The target is the regulatory protein RecX from Cyclobacteriaceae.

Target sequence: MSLPEKENLGQMASLESLPSEVWNRAASFCAYQERCELEVRAKLQELEVPDALIGSVLERLAEEGFLDERRFVESFVRGRFSIKKWGRVRIRQELKLRGISDELILFGMELIEDEVYQEVLNGLADRKWAATREANPFIKKAKLQRFLLFRGFETDLIRETMERLSRQPS

Starting nanobody, numbered sequentially along its chain: QVQLQESGGGLVQPGGSLRLSCAASGSVSSILAMGWYRQPPGKQREWVATITSDGKTNYADSVKGRFAISRDNAKNTVYLQMNDLKPEDTAVYYCNALTSAGVSWGQGTQVTVSS

Modelled complex:
């Protein structure tokens, strides 16, 4: 069996020195839910994997399909947009915090169809507007704006939405 | 749960420097990353810098070379050193922290760069 390949030698030594229980827990952590590299690195530190070995373990997890940041981004974007109804600004900010590359963030943003995005924004805005019991129209607009900004929708789209609702005094 | 408190904001002249601090308390051992964000007057909140638990840093293009993020693990505090400040750096600066439970935000500290 050949050991002279630099990459194979390092990876084999890393895997052979790692207790199987530690490997099984790391793999299970990834299998339970899509993870970004930052989360898996923190899990390996929690499992007391020596810092010198963490890179090799991450590489092996990726090779075996447990860790895939493109898959993580797809799952994250779909979950936060479709379930939590977050806007693109908030989703992008959260991906930045997780160390996701700009290229993968762009990939993630392209998963959201513009028409569907507008429908979600309009629905949230209509419901918030109708539910806001506020006699002062400037305060009512401010509450809607704050709500939509917190959810991470773009300021230009929020402005357009508020103008539409102001013209529909039902 | 993680609680965050920013400090160090203030009024400074263009070209000046400030150092912001973000002290974390609570479940601090679960923190995966911390970041600085800012909200300029009348604009959307924008990302400034991130430091991960393994010490990697990243910066927005608008602040590269002028700002530096660092962490003191013994104090559970993240810093943002801001040099060569410009009027466009005027904003409320927010610290946040990522845990497995999600993101926690501080209340913000005002930075005003004015001649």
């Amino acid at each position: 069996m050949s050991l002279p390949e630099k990459e194979n030698l390092g990876q084999m030594a890393s895997l052979e020195s790692l207790p199987s229980e530690v490997w099984n827990r790391a793999a299970s952590f990834c299998a339970y839910q899509e993870r970004c590299e930052l989360e898996v690195r923190a899990k390996l530190q929690e499992l007391e994997v020596p810092d010198a070995l963490i890179g090799s373990v991450l590489e092996r997890l990726a090779e075996e399909g447990f860790l895939d940041e493109r898959r993580f981004v797809e799952s994250f974007v779909r979950g936060r947009f479709s379930i939590k109804k977050w806007g693109r600004v908030r989703i992008r900010q959260e991906l930045k915090l997780r160390g996701i590359s700009d290229e993968l963030i762009l990939f993630g943003m392209e998963l959201i169809e513009d028409e569907v995005y507008q429908e979600v924004l309009n629905g949230l805005a209509d419901r918030k507007w109708a539910a806001t019991r506020e006699a002062n129209p400037f305060i009512k607009k401010a509450k809607l704006q704050r709500f939509l900004l917190f959810r991470g929708f773009e300021t230009d789209l929020i402005r357009e939405t508020m103008e539409r609702l102001s013209r529909q005094p039902s | 749960q993680v609680q965050l408190q920013e400090s160090g904001g203030g009024l400074v002249q263009p070209g000046g420097s400030l150092r912001l601090s973000c002290a974390a308390s609570g479940s601090v051992s679960s923190i995966l990353a911390m970041g600085w964000y800012r909200q300029p007057p009348g604009k959307q909140r924008e990302w400034v810098a991130t430091i991960t638990s393994d010490g990697k840093t990243n910066y927005a293009d608008s602040v590269k070379g002028r700002f530096a993020i660092s962490r003191d693990n013994a104090k559970n505090t993240v810093y943002l050193q801001m040099n060569d400040l410009k009027p466009e750096d005027t904003a409320v600066y927010y610290c946040n922290a990522l845990t497995s439970a999600g993101v926690s935000w501080g209340q913000g500290t005002q930075v005003t760069v004015s001649s």

Every structure and binding outcome here is a computed prediction, and nothing has been measured.

## Mutant 1: D54N and V103A

Are D54N and V103A together harmful or helpful to the complex? Prediction: very harmful.

In the starting design, our template, Asp54 in CDR2 forms a salt bridge with target Arg41, and Val103 in CDR3 rests against target Glu94 and Leu97. The mutant has no reliable docked structure. Asparagine removes the charge and alanine removes hydrophobic surface, so either could be responsible.

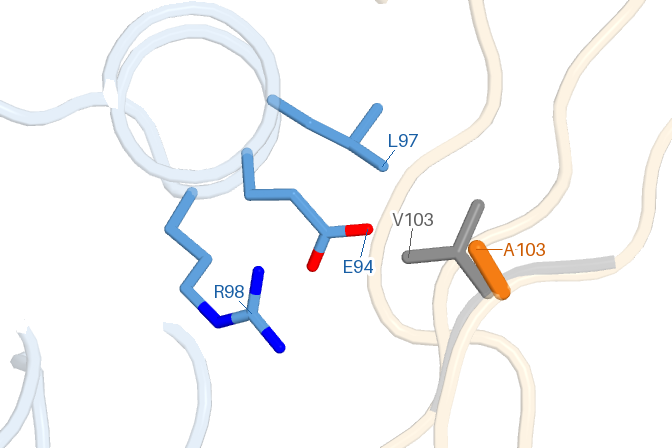
V103A laid onto the template's pose, with the old side chain gray, the new one orange, and target Glu94, Leu97 and Arg98 blue. Each close-up shows one of several predicted models, with close polar atoms joined by dashes; some don't hold up in repeat predictions, and the text doesn't count them.

## Mutant 2: L32V

Is the interaction likely to be reinforced by L32V? Prediction: no, likely undermined.

Leu32 in CDR1 lies against target Leu38 and Glu39. The shorter valine keeps Leu38 but trades Glu39 for Arg41 and Ala42. Despite gains in CDR3, the binder loses Gln44's hydrogen bond to the backbone of target Phe153, and its Thr50 and Asp54 stop packing on target Leu97 and Arg41. Leucine's reach may help seat the whole nanobody.

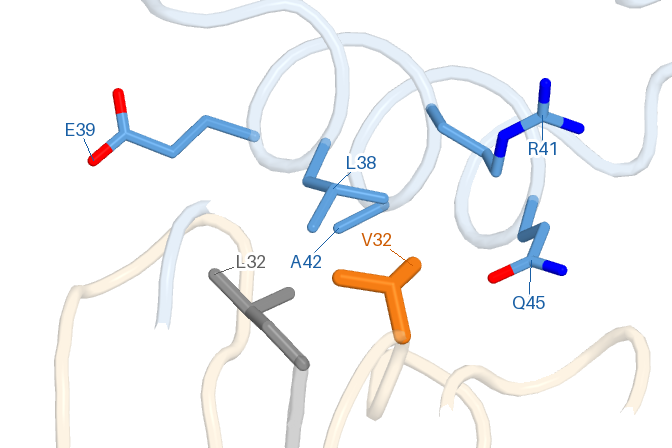
L32V with target Leu38, Glu39, Arg41, Ala42 and Gln45.

## Mutant 3: L32Y

What happens to binding in the L32Y mutant? Prediction: it likely drops sharply.

With tyrosine in this CDR1 position, the model cannot place the nanobody with confidence. A large, rigid ring may not fit where leucine meets the target helix carrying Leu38 and Glu39.

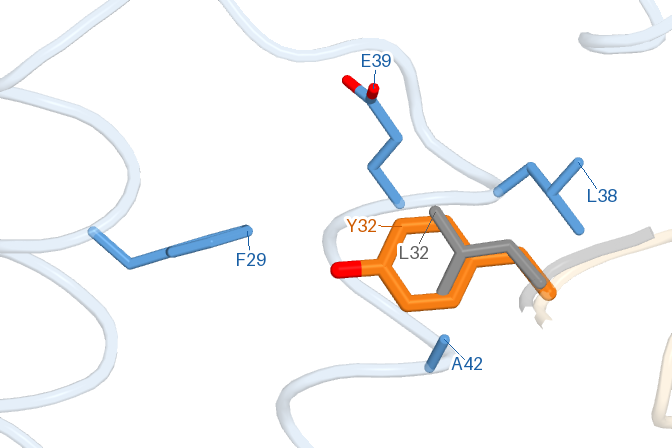
L32Y with target Phe29, Leu38, Glu39 and Ala42.

## Mutant 4: L32I and K56G

Is the mutant with L32I and K56G worth pursuing? Prediction: no, it is expected to bind worse.

Glycine removes CDR2's positive Lys56 from beside target Arg41, which ought to ease repulsion, and makes no lasting contact itself. Isoleucine touches target Leu38 and Ala42 but misses Glu39, and the binder's Thr50 again leaves target Leu97. The resemblance to valine suggests that branching near the backbone suits position 32 poorly, though K56G may contribute.

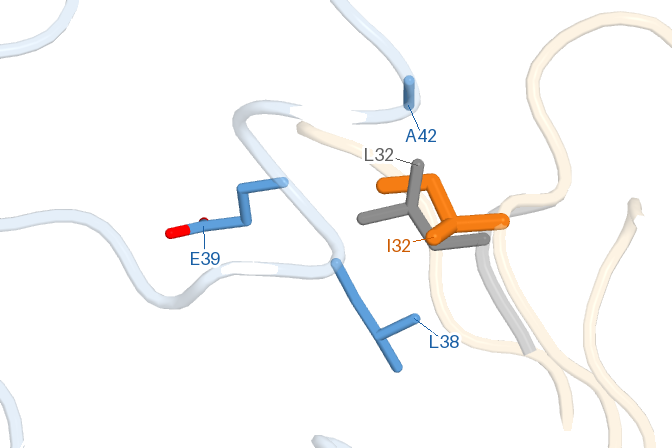
L32I with target Leu38, Glu39 and Ala42.

## Mutant 5: T52I and S53T

Do T52I and S53T help or harm the complex? Prediction: they harm it badly.

In the template's CDR2, Thr52 sits against target Leu38, while Ser53 only grazes target Leu38 and Gln45. Both changes add bulk, and no dependable pose emerges. Crowding is plausible, but we cannot assign it to either change.

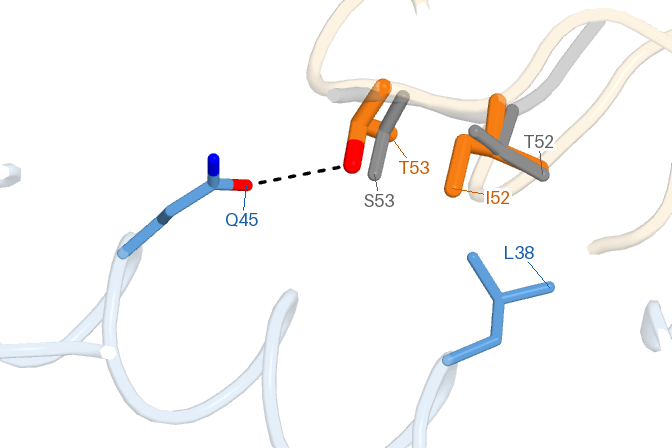
T52I and S53T with target Leu38 and Gln45.

## Mutant 6: L98I

Is L98I likely to strengthen the interaction? Prediction: no, likely much weakened.

Leu98 in CDR3 nestles against target Leu97 and Arg98. Isoleucine is the same size and similarly greasy, yet the docking becomes uncertain. Shape probably matters here, since the branch now sits closer to the backbone.

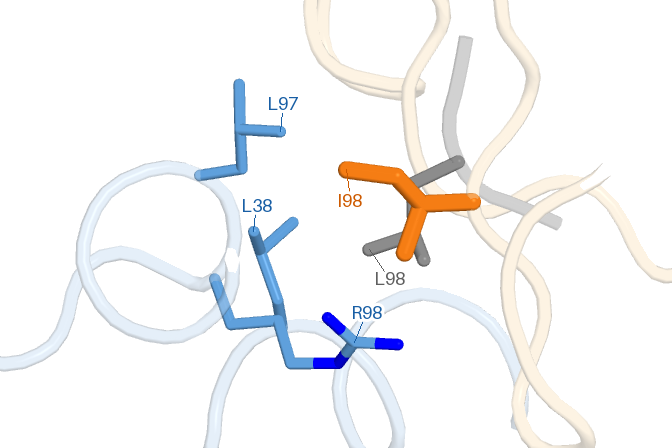
L98I with target Leu38, Leu97 and Arg98.

## Mutant 7: T52K

What does T52K do to binding? Prediction: it likely falls steeply.

A long, charged lysine replaces the CDR2 threonine that touches target Leu38, and the model finds no convincing complex. Both its size and its charge could be awkward beside that hydrophobic side chain.

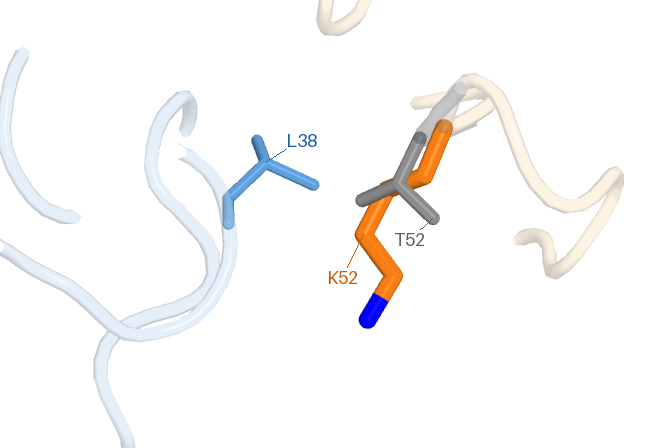
T52K with target Leu38.

## Mutant 8: L32K and V103A

Is L32K with V103A worth pursuing for binding? Prediction: no, modelled binding is far worse.

Lysine in CDR1 might pair with target Glu39, but it is a poor partner for neighboring Leu38. Alanine in CDR3 has less reach toward target Glu94 and Leu97. No trustworthy pose results. Both mutants containing V103A fare badly, though each carries a second change.

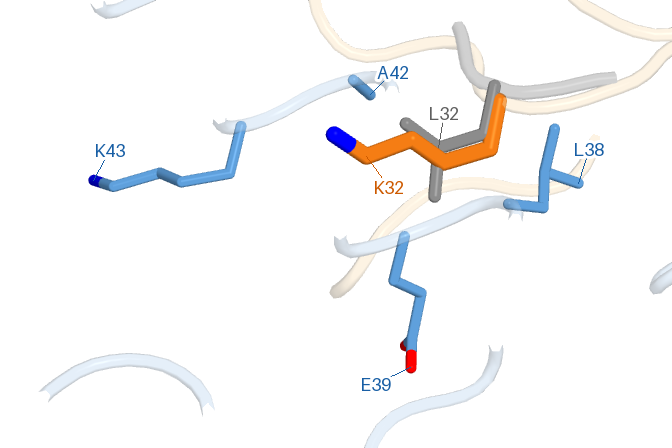
L32K laid onto the template's pose, with target Leu38, Glu39, Ala42 and Lys43.

## Mutant 9: T52G

Is T52G harmful or helpful to the complex? Prediction: helpful.

Removing the CDR2 side chain leaves only a faint contact with target Leu38, where threonine used to pack. Since the larger replacements fare badly, this spot may simply be cramped, or the loop may benefit from glycine's flexibility. T52G joins the template.

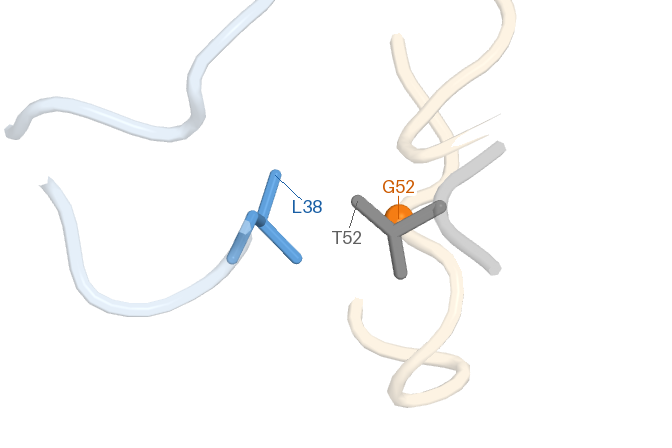
T52G with target Leu38.

## Mutant 10: M34T

Is the interaction likely to be reinforced by M34T? Prediction: yes, likely reinforced.

Methionine and threonine at this CDR1 position both just brush target Leu97, so the contacts do not explain the gain. An indirect effect on the loop's shape is possible. The template now carries T52G and M34T.

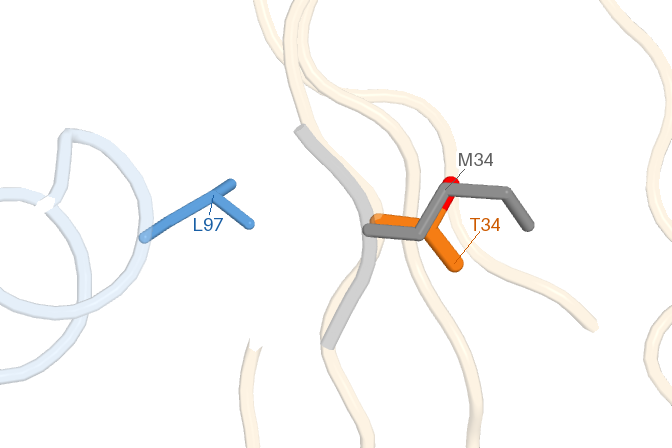
M34T with target Leu97.

## Mutant 11: T50S and V103L

What happens to binding with T50S and V103L? Prediction: it likely goes down a long way.

Serine in CDR2 keeps threonine's contact with target Leu97. In CDR3, Val103 also touches that leucine, but Leu103 meets target Glu94 instead, and the binder's Asn96 loses Leu97 too. Thinner packing around Leu97 may be the cost, although neither change is tested alone.

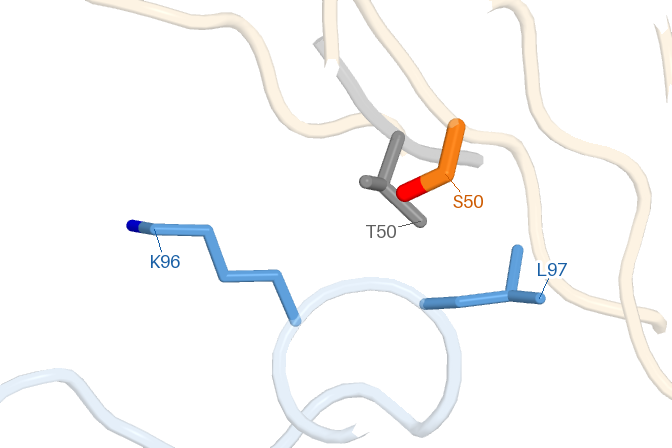
T50S with target Lys96 and Leu97.

## Mutant 12: T50W

Is the T50W mutant worth pursuing? Prediction: no, it is expected to bind much worse.

Thr50 in CDR2 already touches target Leu97, and with tryptophan there the nanobody has no well-defined placement. The big ring is hydrophobic enough for a leucine partner, but probably needs more room than is available.

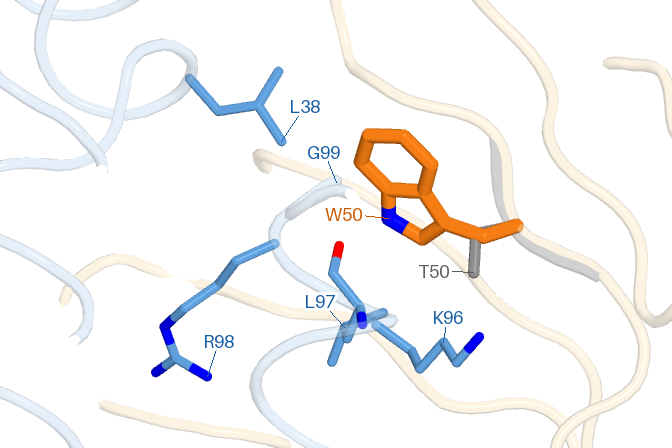
T50W laid onto the template's pose, with target Leu38, Lys96, Leu97, Arg98 and Gly99.

## Mutant 13: G35L and D54Y

Are G35L and D54Y harmful or helpful together? Prediction: strongly harmful.

Gly35 in CDR1 skims target Leu97. Asp54 in CDR2 now lies against target Arg41, near the similarly charged Glu37. Tyrosine would remove that repulsion, but also the attraction to arginine, and both changes add considerable bulk. The resulting pose is too uncertain to show which matters more.

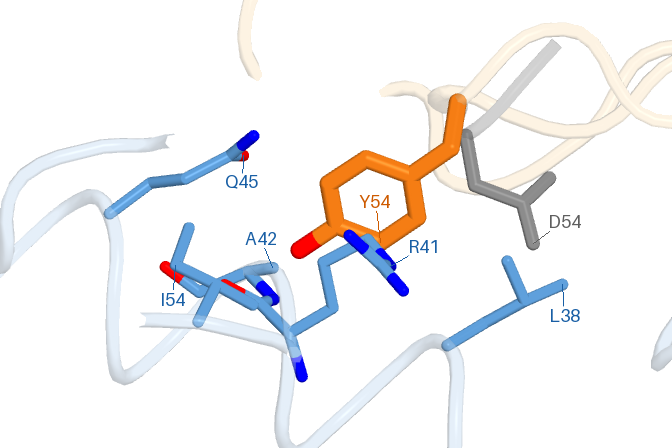
D54Y laid onto the template's pose, with target Leu38, Arg41, Ala42, Gln45 and Ile54.

## Mutant 14: T34M and L98P

Are T34M and L98P likely to reinforce the interaction? Prediction: no, likely severely undermined.

T34M undoes the earlier CDR1 gain at the edge of target Leu97. L98P replaces the CDR3 leucine on target Leu97 and Arg98 with a residue that constrains the backbone. No credible pose remains. Earlier designs dock with Met34, so proline is the stronger suspect.

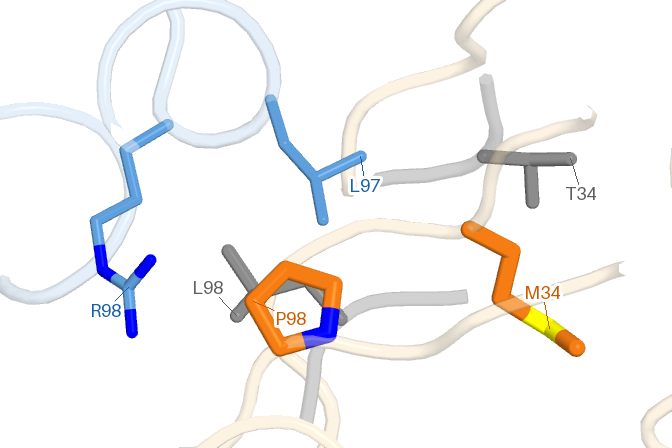
L98P and T34M with target Leu97 and Arg98.

## Mutant 15: A33S and V103H

What happens to binding with A33S and V103H? Prediction: it likely goes up.

Ala33 in CDR1 hardly reaches target Leu38 and Leu97, whereas serine hydrogen-bonds to the Leu97 backbone. In CDR3, histidine gives up valine's contact with target Leu97 to pack against Glu94 and hydrogen-bond to it. Both new bonds plausibly help, and the credit cannot be divided.

The nanobody also shifts. Its Leu32 and Asp54 pick up target Leu38, and its Trp47 gains target Gln93, while framework residues Tyr37 and Gln44 let go of target Gln93 and Val89, respectively. Both changes enter the template.

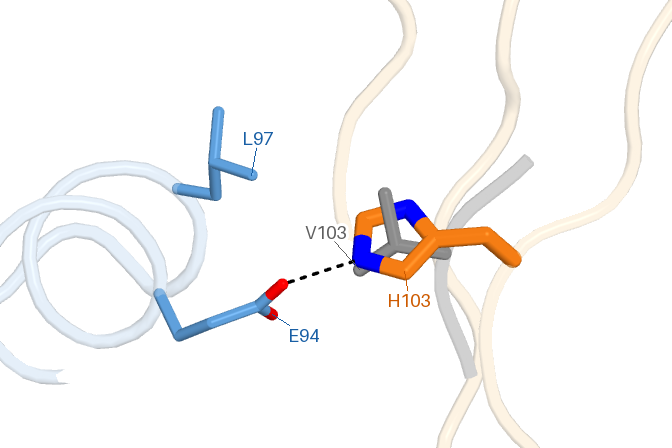
V103H with target Glu94 and Leu97.

## Mutant 16: T50I and L98E

Is T50I with L98E worth pursuing for binding? Prediction: no, computed binding is far poorer.

Thr50 in CDR2 and Leu98 in CDR3 both touch target Leu97, and Leu98 also meets target Arg98. Glutamate could pair with that arginine, but would put a charge beside the leucine, while isoleucine adds bulk. The model settles on no clear arrangement, leaving the cause open.

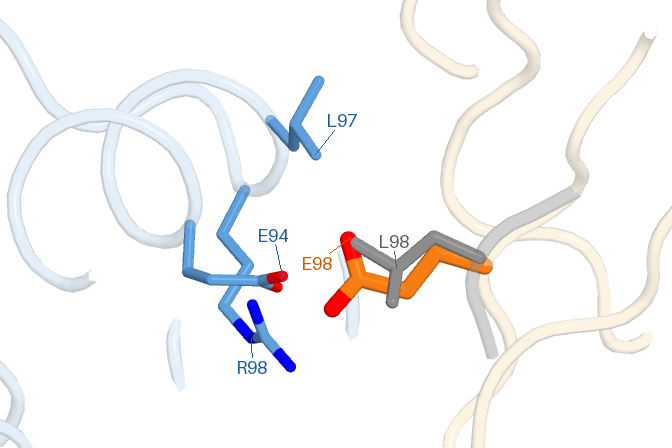
L98E laid onto the template's pose, with target Glu94, Leu97 and Arg98.

## Mutant 17: S100R

Does S100R help or harm the complex? Prediction: neither; it is roughly neutral.

Ser100 in CDR3 hydrogen-bonds to target Glu39. Arginine swaps that bond for packing against target Phe29 and Glu39, but brings its positive charge near target Arg35. The gains and costs seem to cancel, and the template keeps serine.

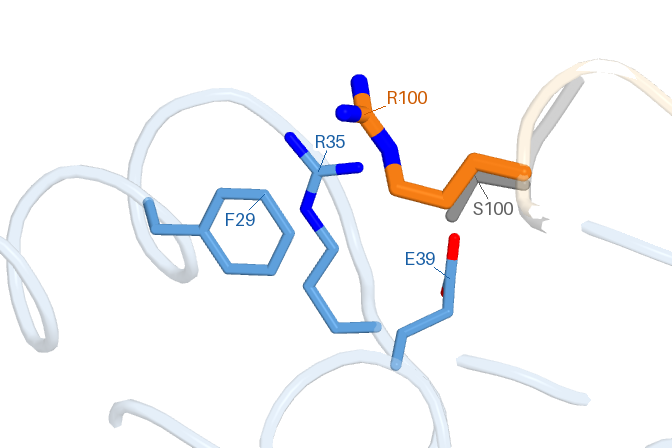
S100R with target Phe29, Arg35 and Glu39.

## Mutant 18: T50I

Is the interaction likely to be reinforced by T50I alone? Prediction: no, likely greatly undermined.

Isoleucine in CDR2 still touches target Leu97, but over in CDR3, Ser100 loses its hydrogen bond to target Glu39. The extra bulk may nudge the nanobody out of position. Since T50I is this costly by itself, mutant 16 says little about L98E.

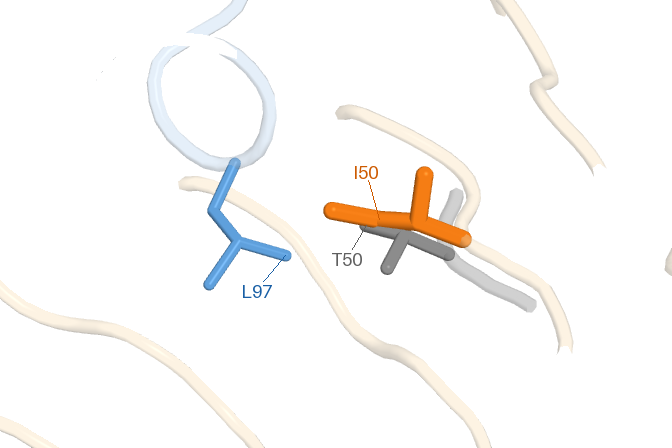
T50I with target Leu97.

## What RecX wants from a binder

The best design overall is mutant 15, which combines A33S, M34T, T52G and V103H. Its modelled interface is confident, and its predicted binding is far better than the starting nanobody's.

Final sequence: QVQLQESGGGLVQPGGSLRLSCAASGSVSSILSTGWYRQPPGKQREWVATIGSDGKTNYADSVKGRFAISRDNAKNTVYLQMNDLKPEDTAVYYCNALTSAGHSWGQGTQVTVSS

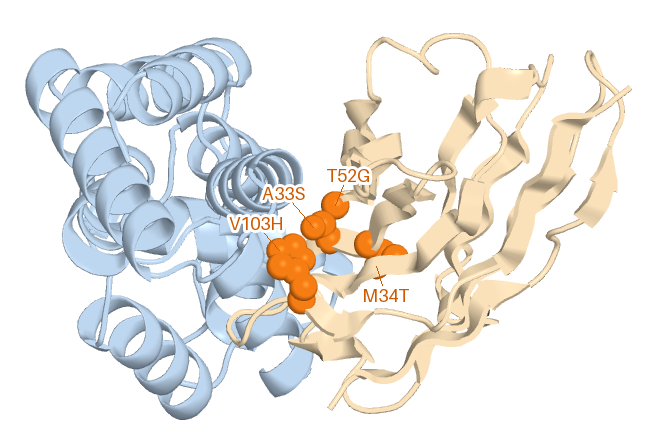
The final complex, with the target pale blue, the binder pale orange, and side chains that differ from the start as orange spheres.

The predictions favor a close fit around two target leucines. At target Leu97, they favor binder Leu98, which also meets target Arg98, and a modest threonine at binder position 50. At target Leu38, they favor binder Leu32, which also reaches target Glu39, with glycine at 52 and Asp54 lying against target Leu38 and Arg41. Threonine is preferred to methionine at binder position 34, for reasons the contacts leave unclear.

Around that packing, the preferred design places polar side chains where they have partners: Ser33 to the backbone of target Leu97, His103 to target Glu94, and Ser100 to target Glu39, although arginine does about as well at 100. The binder's Trp47 and Asn58 add contact with target Lys96, and its Gln44 with target Leu149, but these positions are never varied.

The predictions argue against extra bulk at binder positions 50 and 52, and against replacing the leucines at 32 and 98, where even conservative swaps such as L32V and L98I lower expected binding.